Shaping a nanobody against chlorite dismutase

Let's begin with the surface our binder covers. It is a mostly helical patch on bacterial chlorite dismutase, with short loops alongside, and it mixes hydrophobic side chains with polar and charged ones.

Here is the target: MVSKNHPLAQLFRNLVERAFVISLRWDDPQVVDYLSDLLLKFVHMRELYKLRDLRGRPLEEVADMLYYADVRLGAQSFYQEREVHRHIGDYTLFWTGVYPEALPRLRAHTRKDHLIDYVKQGKQSYYIVSLFDIGEWRDEAPLFRKLSEHFEVCMQGLYNVRQQWERMAAESFRRFRSEIERDLW

And here is the starting nanobody: EVQLVESGGGLVQPGGSLRLSCAASGRIFSIIYMAWYRQAPGKGRELVAGIRKNDSTLYADSVKGRFTISRDNAKNTLYLQMNSLRPEDTAVYYCVAYVAERSSSGGRLSIYYVYWGQGTLVTVSS

Every structure and every shift in binding here comes from computation, and none has been checked by experiment. Residues are numbered sequentially along each chain, not by an antibody convention. A script picks the edits, always in the binder, and applies them to the best design so far, which we'll call the baseline.

1. With S56V in CDR2 and Y98T and V114W in CDR3, the binder is predicted to hold the target less firmly. Neither this variant nor the starting design can be placed reliably on the target, so we have no contacts to explain the loss.

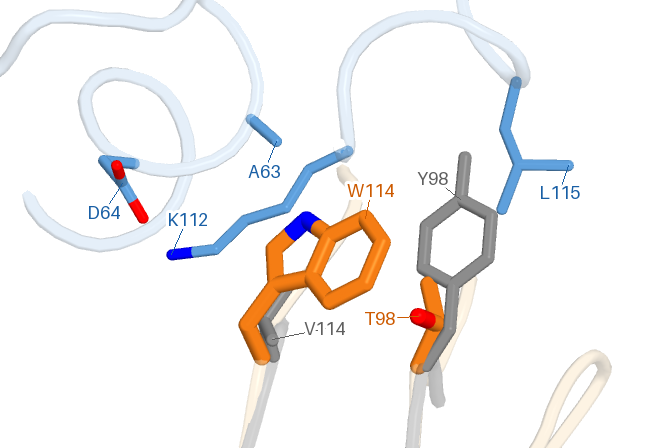
Binder edits V114W and Y98T with target A63, D64, K112 and L115, the old binder overlaid on the new pose; old side chains are gray, new ones orange and target residues blue. These views use one predicted model apiece and draw its polar contacts as dashes; the text goes by what most predictions agree on, which may be fewer bonds.

2. The variant with S30H, L58Y and Y113R is expected to bind less avidly than the baseline. Each CDR takes one edit, but the docking stays uncertain, and we can't apportion the blame.

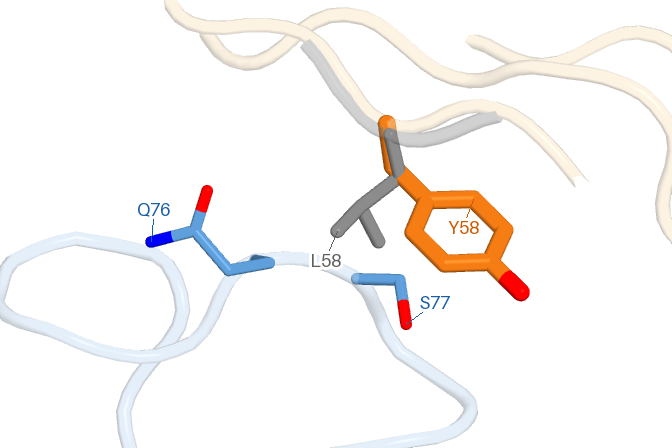
Binder edit L58Y with target Q76 and S77, the old binder overlaid on the new pose.

3. For I32L in CDR1 with R52P and N54F in CDR2, the computed binding call is a loss. Proline restricts a backbone and phenylalanine adds hydrophobic bulk, but without a dependable complex we can't say whether either matters.

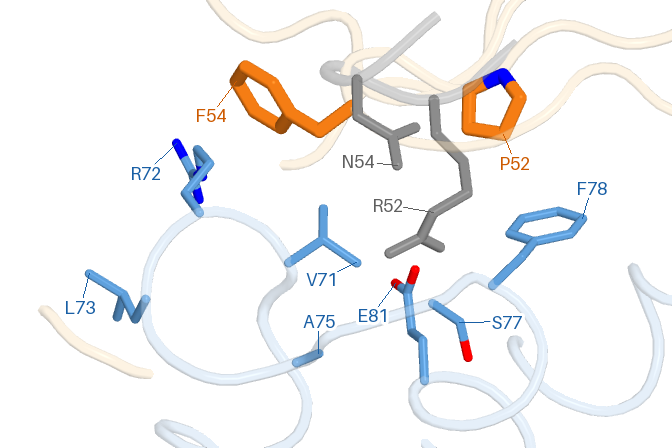
Binder edits R52P and N54F with target residues including L73, A75, F78 and E81.

4. The model says L58R in CDR2, with R108L and Y112H in CDR3, weakens the interface. In effect, a positive charge moves from one loop to another. Again, no trustworthy contacts tell us why binding is expected to suffer.

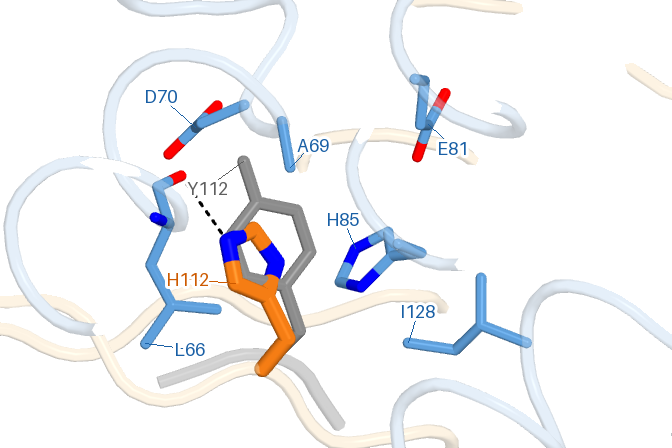
Binder edit Y112H with target residues including L66, D70, E81 and H85.

5. Basically, R52Y pushes predicted binding downward. This CDR2 edit comes alone, so we learn that tyrosine serves less well than arginine in this background, although the binder's placement remains unresolved.

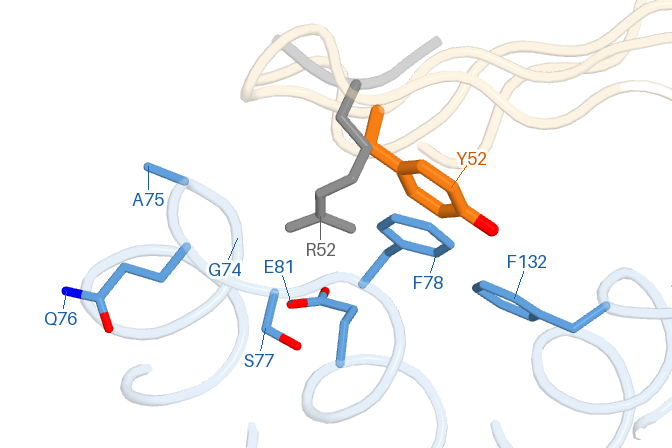
Binder edit R52Y with target G74 through F78, E81 and F132.

6. Per the model, binding after G50D moves down from the baseline. A CDR2 glycine gives way to a charged side chain, and we have no reliable structure to tell whether size or charge is the trouble.

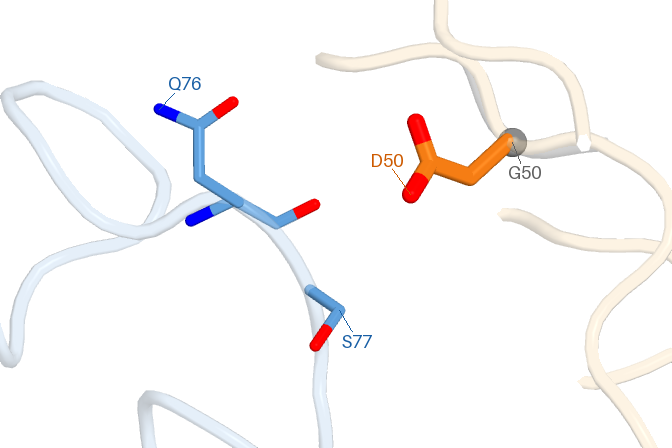
Binder edit G50D with target Q76 and S77, the old binder overlaid on the new pose.

7. With Y112L, the modelled binder grips the target less firmly. CDR3 gives up an aromatic ring and a hydroxyl, and either might be useful, though we have no settled contacts to check. Our baseline is still the starting design.

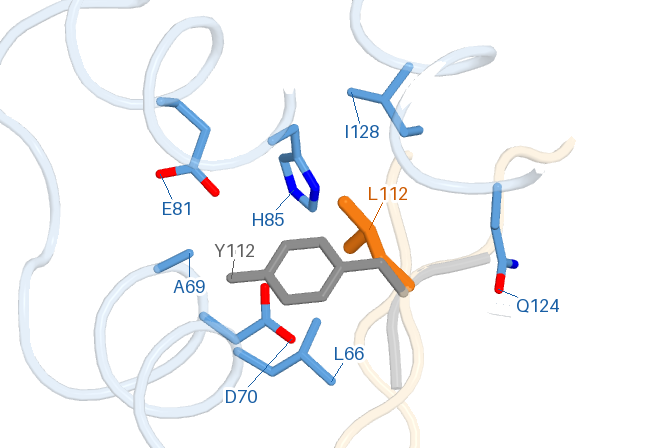
Binder edit Y112L with target residues including L66, D70, H85 and Q124.

8. The I32R variant is predicted to bind more avidly than the baseline, and now the binder takes up a well-defined position. In CDR1, R32 rests against target D70 and hydrogen-bonds to its backbone. We can't say what isoleucine was touching, but its side chain cannot donate that bond, and a long, positive side chain plausibly suits this acidic spot. We carry I32R forward.

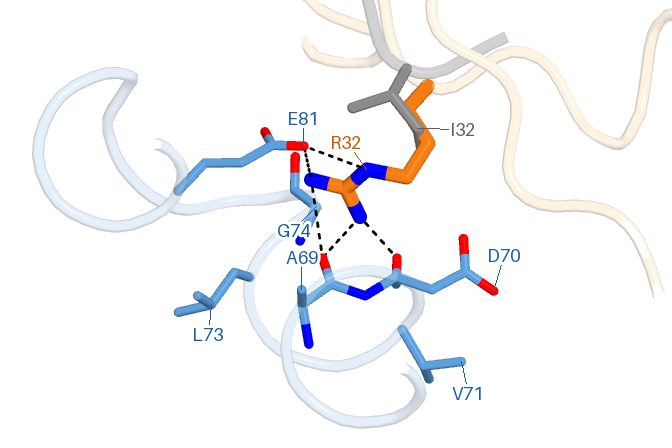
Binder edit I32R with target residues including A69, D70, G74 and E81.

9. The computed call for A100L, G106S and S110K, all in CDR3, is a loss of binding. In the baseline, binder A100 sits against target D70, binder S110 hydrogen-bonds to that same aspartate, and binder G106 makes no lasting contact. After the edits, the placement becomes uncertain again. Crowding around D70 is a reasonable guess, but this trial can't separate the edits.

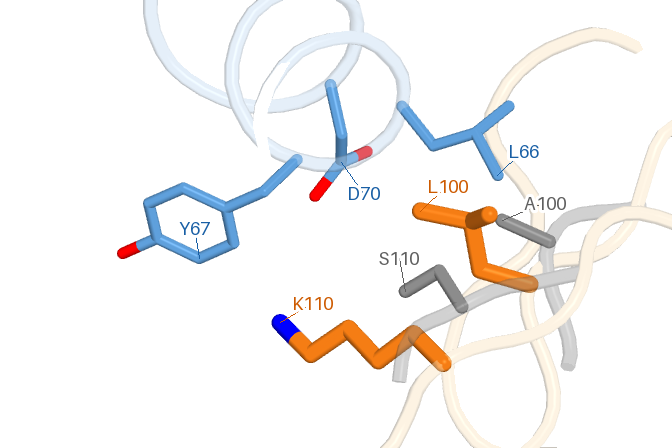
Binder edits S110K and A100L with target L66, Y67 and D70.

10. The model says Y33D, S56R and S110I together weaken the interface. Beforehand, Y33 in CDR1 lies against target F78 and F132, while binder S56 only grazes F78. The variant has no dependable docking. Putting a charge beside two phenylalanines could be costly, and so could removing the serine hydroxyl that bonds to target D70. We keep the baseline.

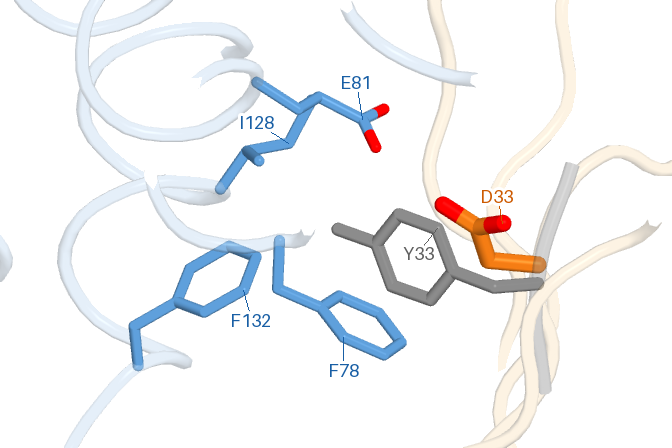
Binder edit Y33D with target F78, E81, I128 and F132.

11. R52N pushes predicted binding sharply upward. The old arginine hydrogen-bonds to the backbone of target L73 and G74, leans on S77 and F78, and forms a salt bridge with E81. Asparagine keeps the F78 contact and bonds to the backbone of target A75 instead. Elsewhere, binder R108 settles against target Y67, though it also nears the like charge of target K112. Why would surrendering a salt bridge help? Perhaps a short polar side chain fits this target loop better, especially with binder R32 already supplying positive charge nearby. That would also square with bulky tyrosine faring poorly here earlier. R52N joins the baseline.

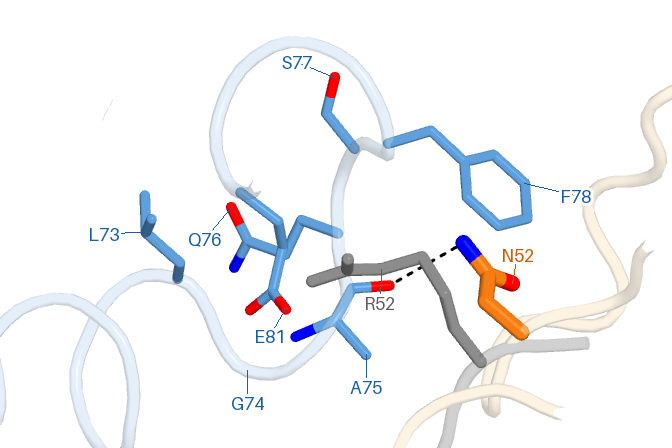
Binder edit R52N with target L73 through F78 and E81.

12. Per the model, binding after K53R, Y98F and I111F moves upward. In CDR2, R53 rests on target A75, which the lysine only brushed. In CDR3, position 98 gives up hydrogen bonds to target E81 and H85 and packing against E81 and I128, and meets L131 instead. Binder F111 reaches target I116, where isoleucine had no stable partner. Binder Y33 and R102 also gain packing against target E81 and D70, respectively. Better hydrophobic contact may outweigh the lost bonds, but no single edit can claim the credit. All three go forward.

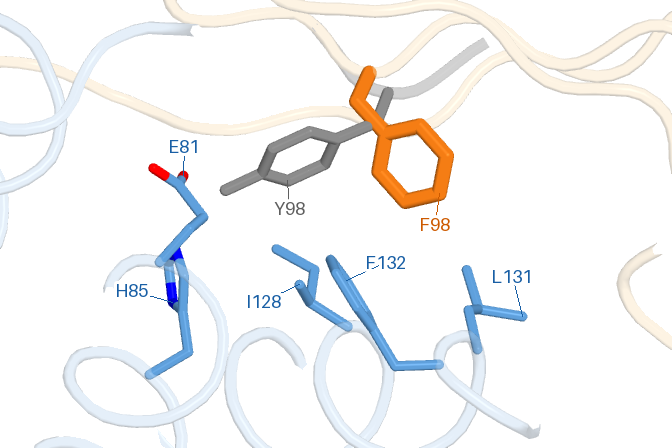
Binder edit Y98F with target E81, H85, I128, L131 and F132.

13. With I28T, S56A and S110K, the binder is expected to hold the target far less firmly. Position 28 in CDR1 has no steady contact before or after, and position 56 just skims target F78 either way. At position 110, however, serine's hydrogen bond and packing with target D70 vanish, and lysine scarcely reaches target I116 and Q121. Binder N52, R102 and R108 lose packing too. S110K is the likeliest culprit, though it isn't tested alone. Notice that offering an aspartate a positive charge doesn't guarantee a salt bridge. We drop these edits.

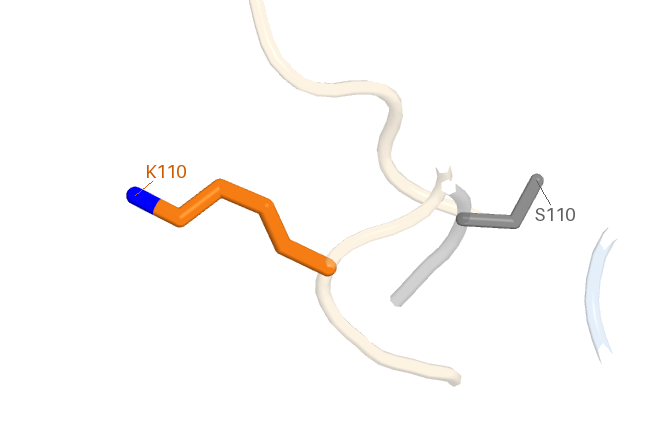
Binder edit S110K, the old binder overlaid on the new pose, with no target residue near enough to draw.

14. The A100L variant is predicted to bind much less avidly than the baseline. Alanine nestles against target D70, whereas leucine makes only glancing contact with L66 and D70. Binder R32 loses its bond to the D70 backbone and a salt bridge to target E81, and binder Y33 also comes off E81. New contacts from binder F98 and Y112 don't make up the difference. The larger side chain probably doesn't fit and displaces its neighbours, so alanine stays.

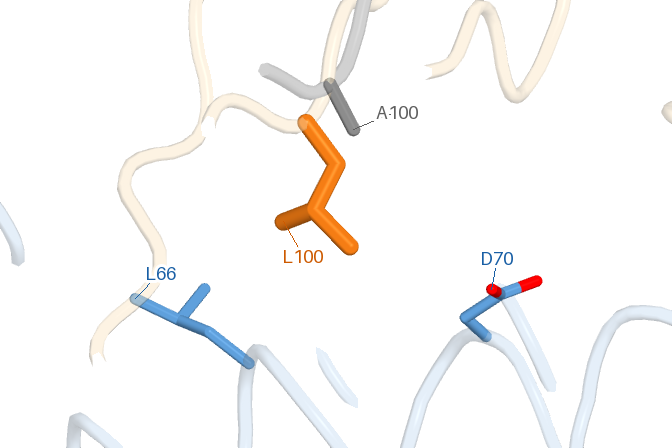
Binder edit A100L with target L66 and D70.

15. The computed binding call for L109I, in CDR3, is a loss. Leucine lies against target A63 and L115, while isoleucine shifts to L66 and D70. Binder R53 gains a salt bridge to D70, and binder F98 gains packing on target I128 and F132. But binder R32 and N52 lose their bonds to the backbone of target D70 and A75, respectively. Simply moving a branch closer to the main chain seems enough to rearrange the interface. We keep leucine.

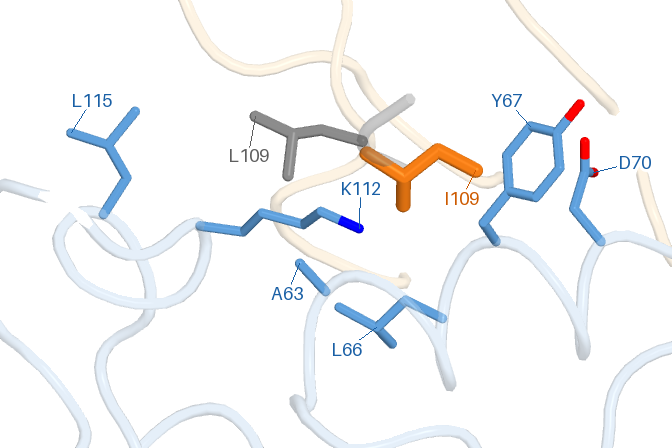
Binder edit L109I with target residues including A63, L66, D70 and L115.

The best design, then, comes from trial 12. It carries I32R, R52N, K53R, Y98F and I111F, has a confidently modelled interface, and is predicted to bind far better than the start.

Here is its sequence: EVQLVESGGGLVQPGGSLRLSCAASGRIFSIRYMAWYRQAPGKGRELVAGINRNDSTLYADSVKGRFTISRDNAKNTLYLQMNSLRPEDTAVYYCVAFVAERSSSGGRLSFYYVYWGQGTLVTVSS

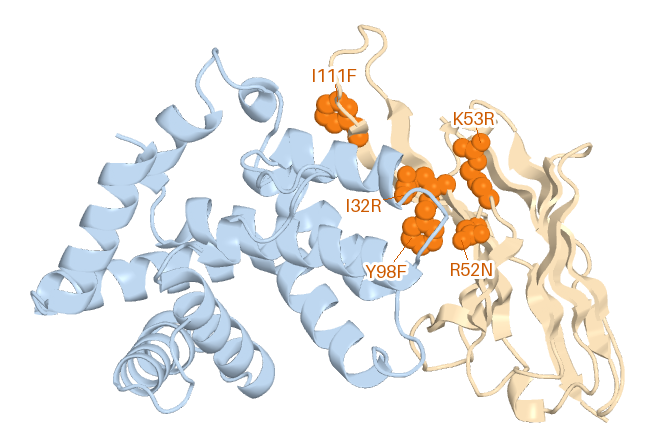
The final complex, with the target pale blue, the binder pale orange and the side chains that differ from the start as orange spheres.

So what does this target want? Around its acidic D70 and E81, the predictions favor arginine at binder position 32, which in the final model forms salt bridges with both and hydrogen-bonds to nearby backbone. Binder A100, R102, S110 and Y112 also gather around D70. The preference there is for a small side chain at 100, tyrosine over leucine at 112, and probably a small hydrogen-bonding side chain at 110. Beside target A75, the predictions favor a short, polar asparagine at 52.

Hydrophobic contacts carry much of the rest. Binder Y33 meets target F78 and F132, and binder L109 meets target A63 and L115. Phenylalanines at 98 and 111 cover target L131 and I116, and are favored as a package with arginine at 53. The binder's framework adds Y37 and W116 against target L131, and L47 and A60 against target I134.

The predictions argue against leucine at 100 and isoleucine at 109, and, in the starting background, against aspartate at 50 and tyrosine at 52. More tentatively, since those edits came in groups, they discourage bulk at 110 and an acid at 33. Above all, they favor preserving the close fit around target D70, even over gaining contacts elsewhere.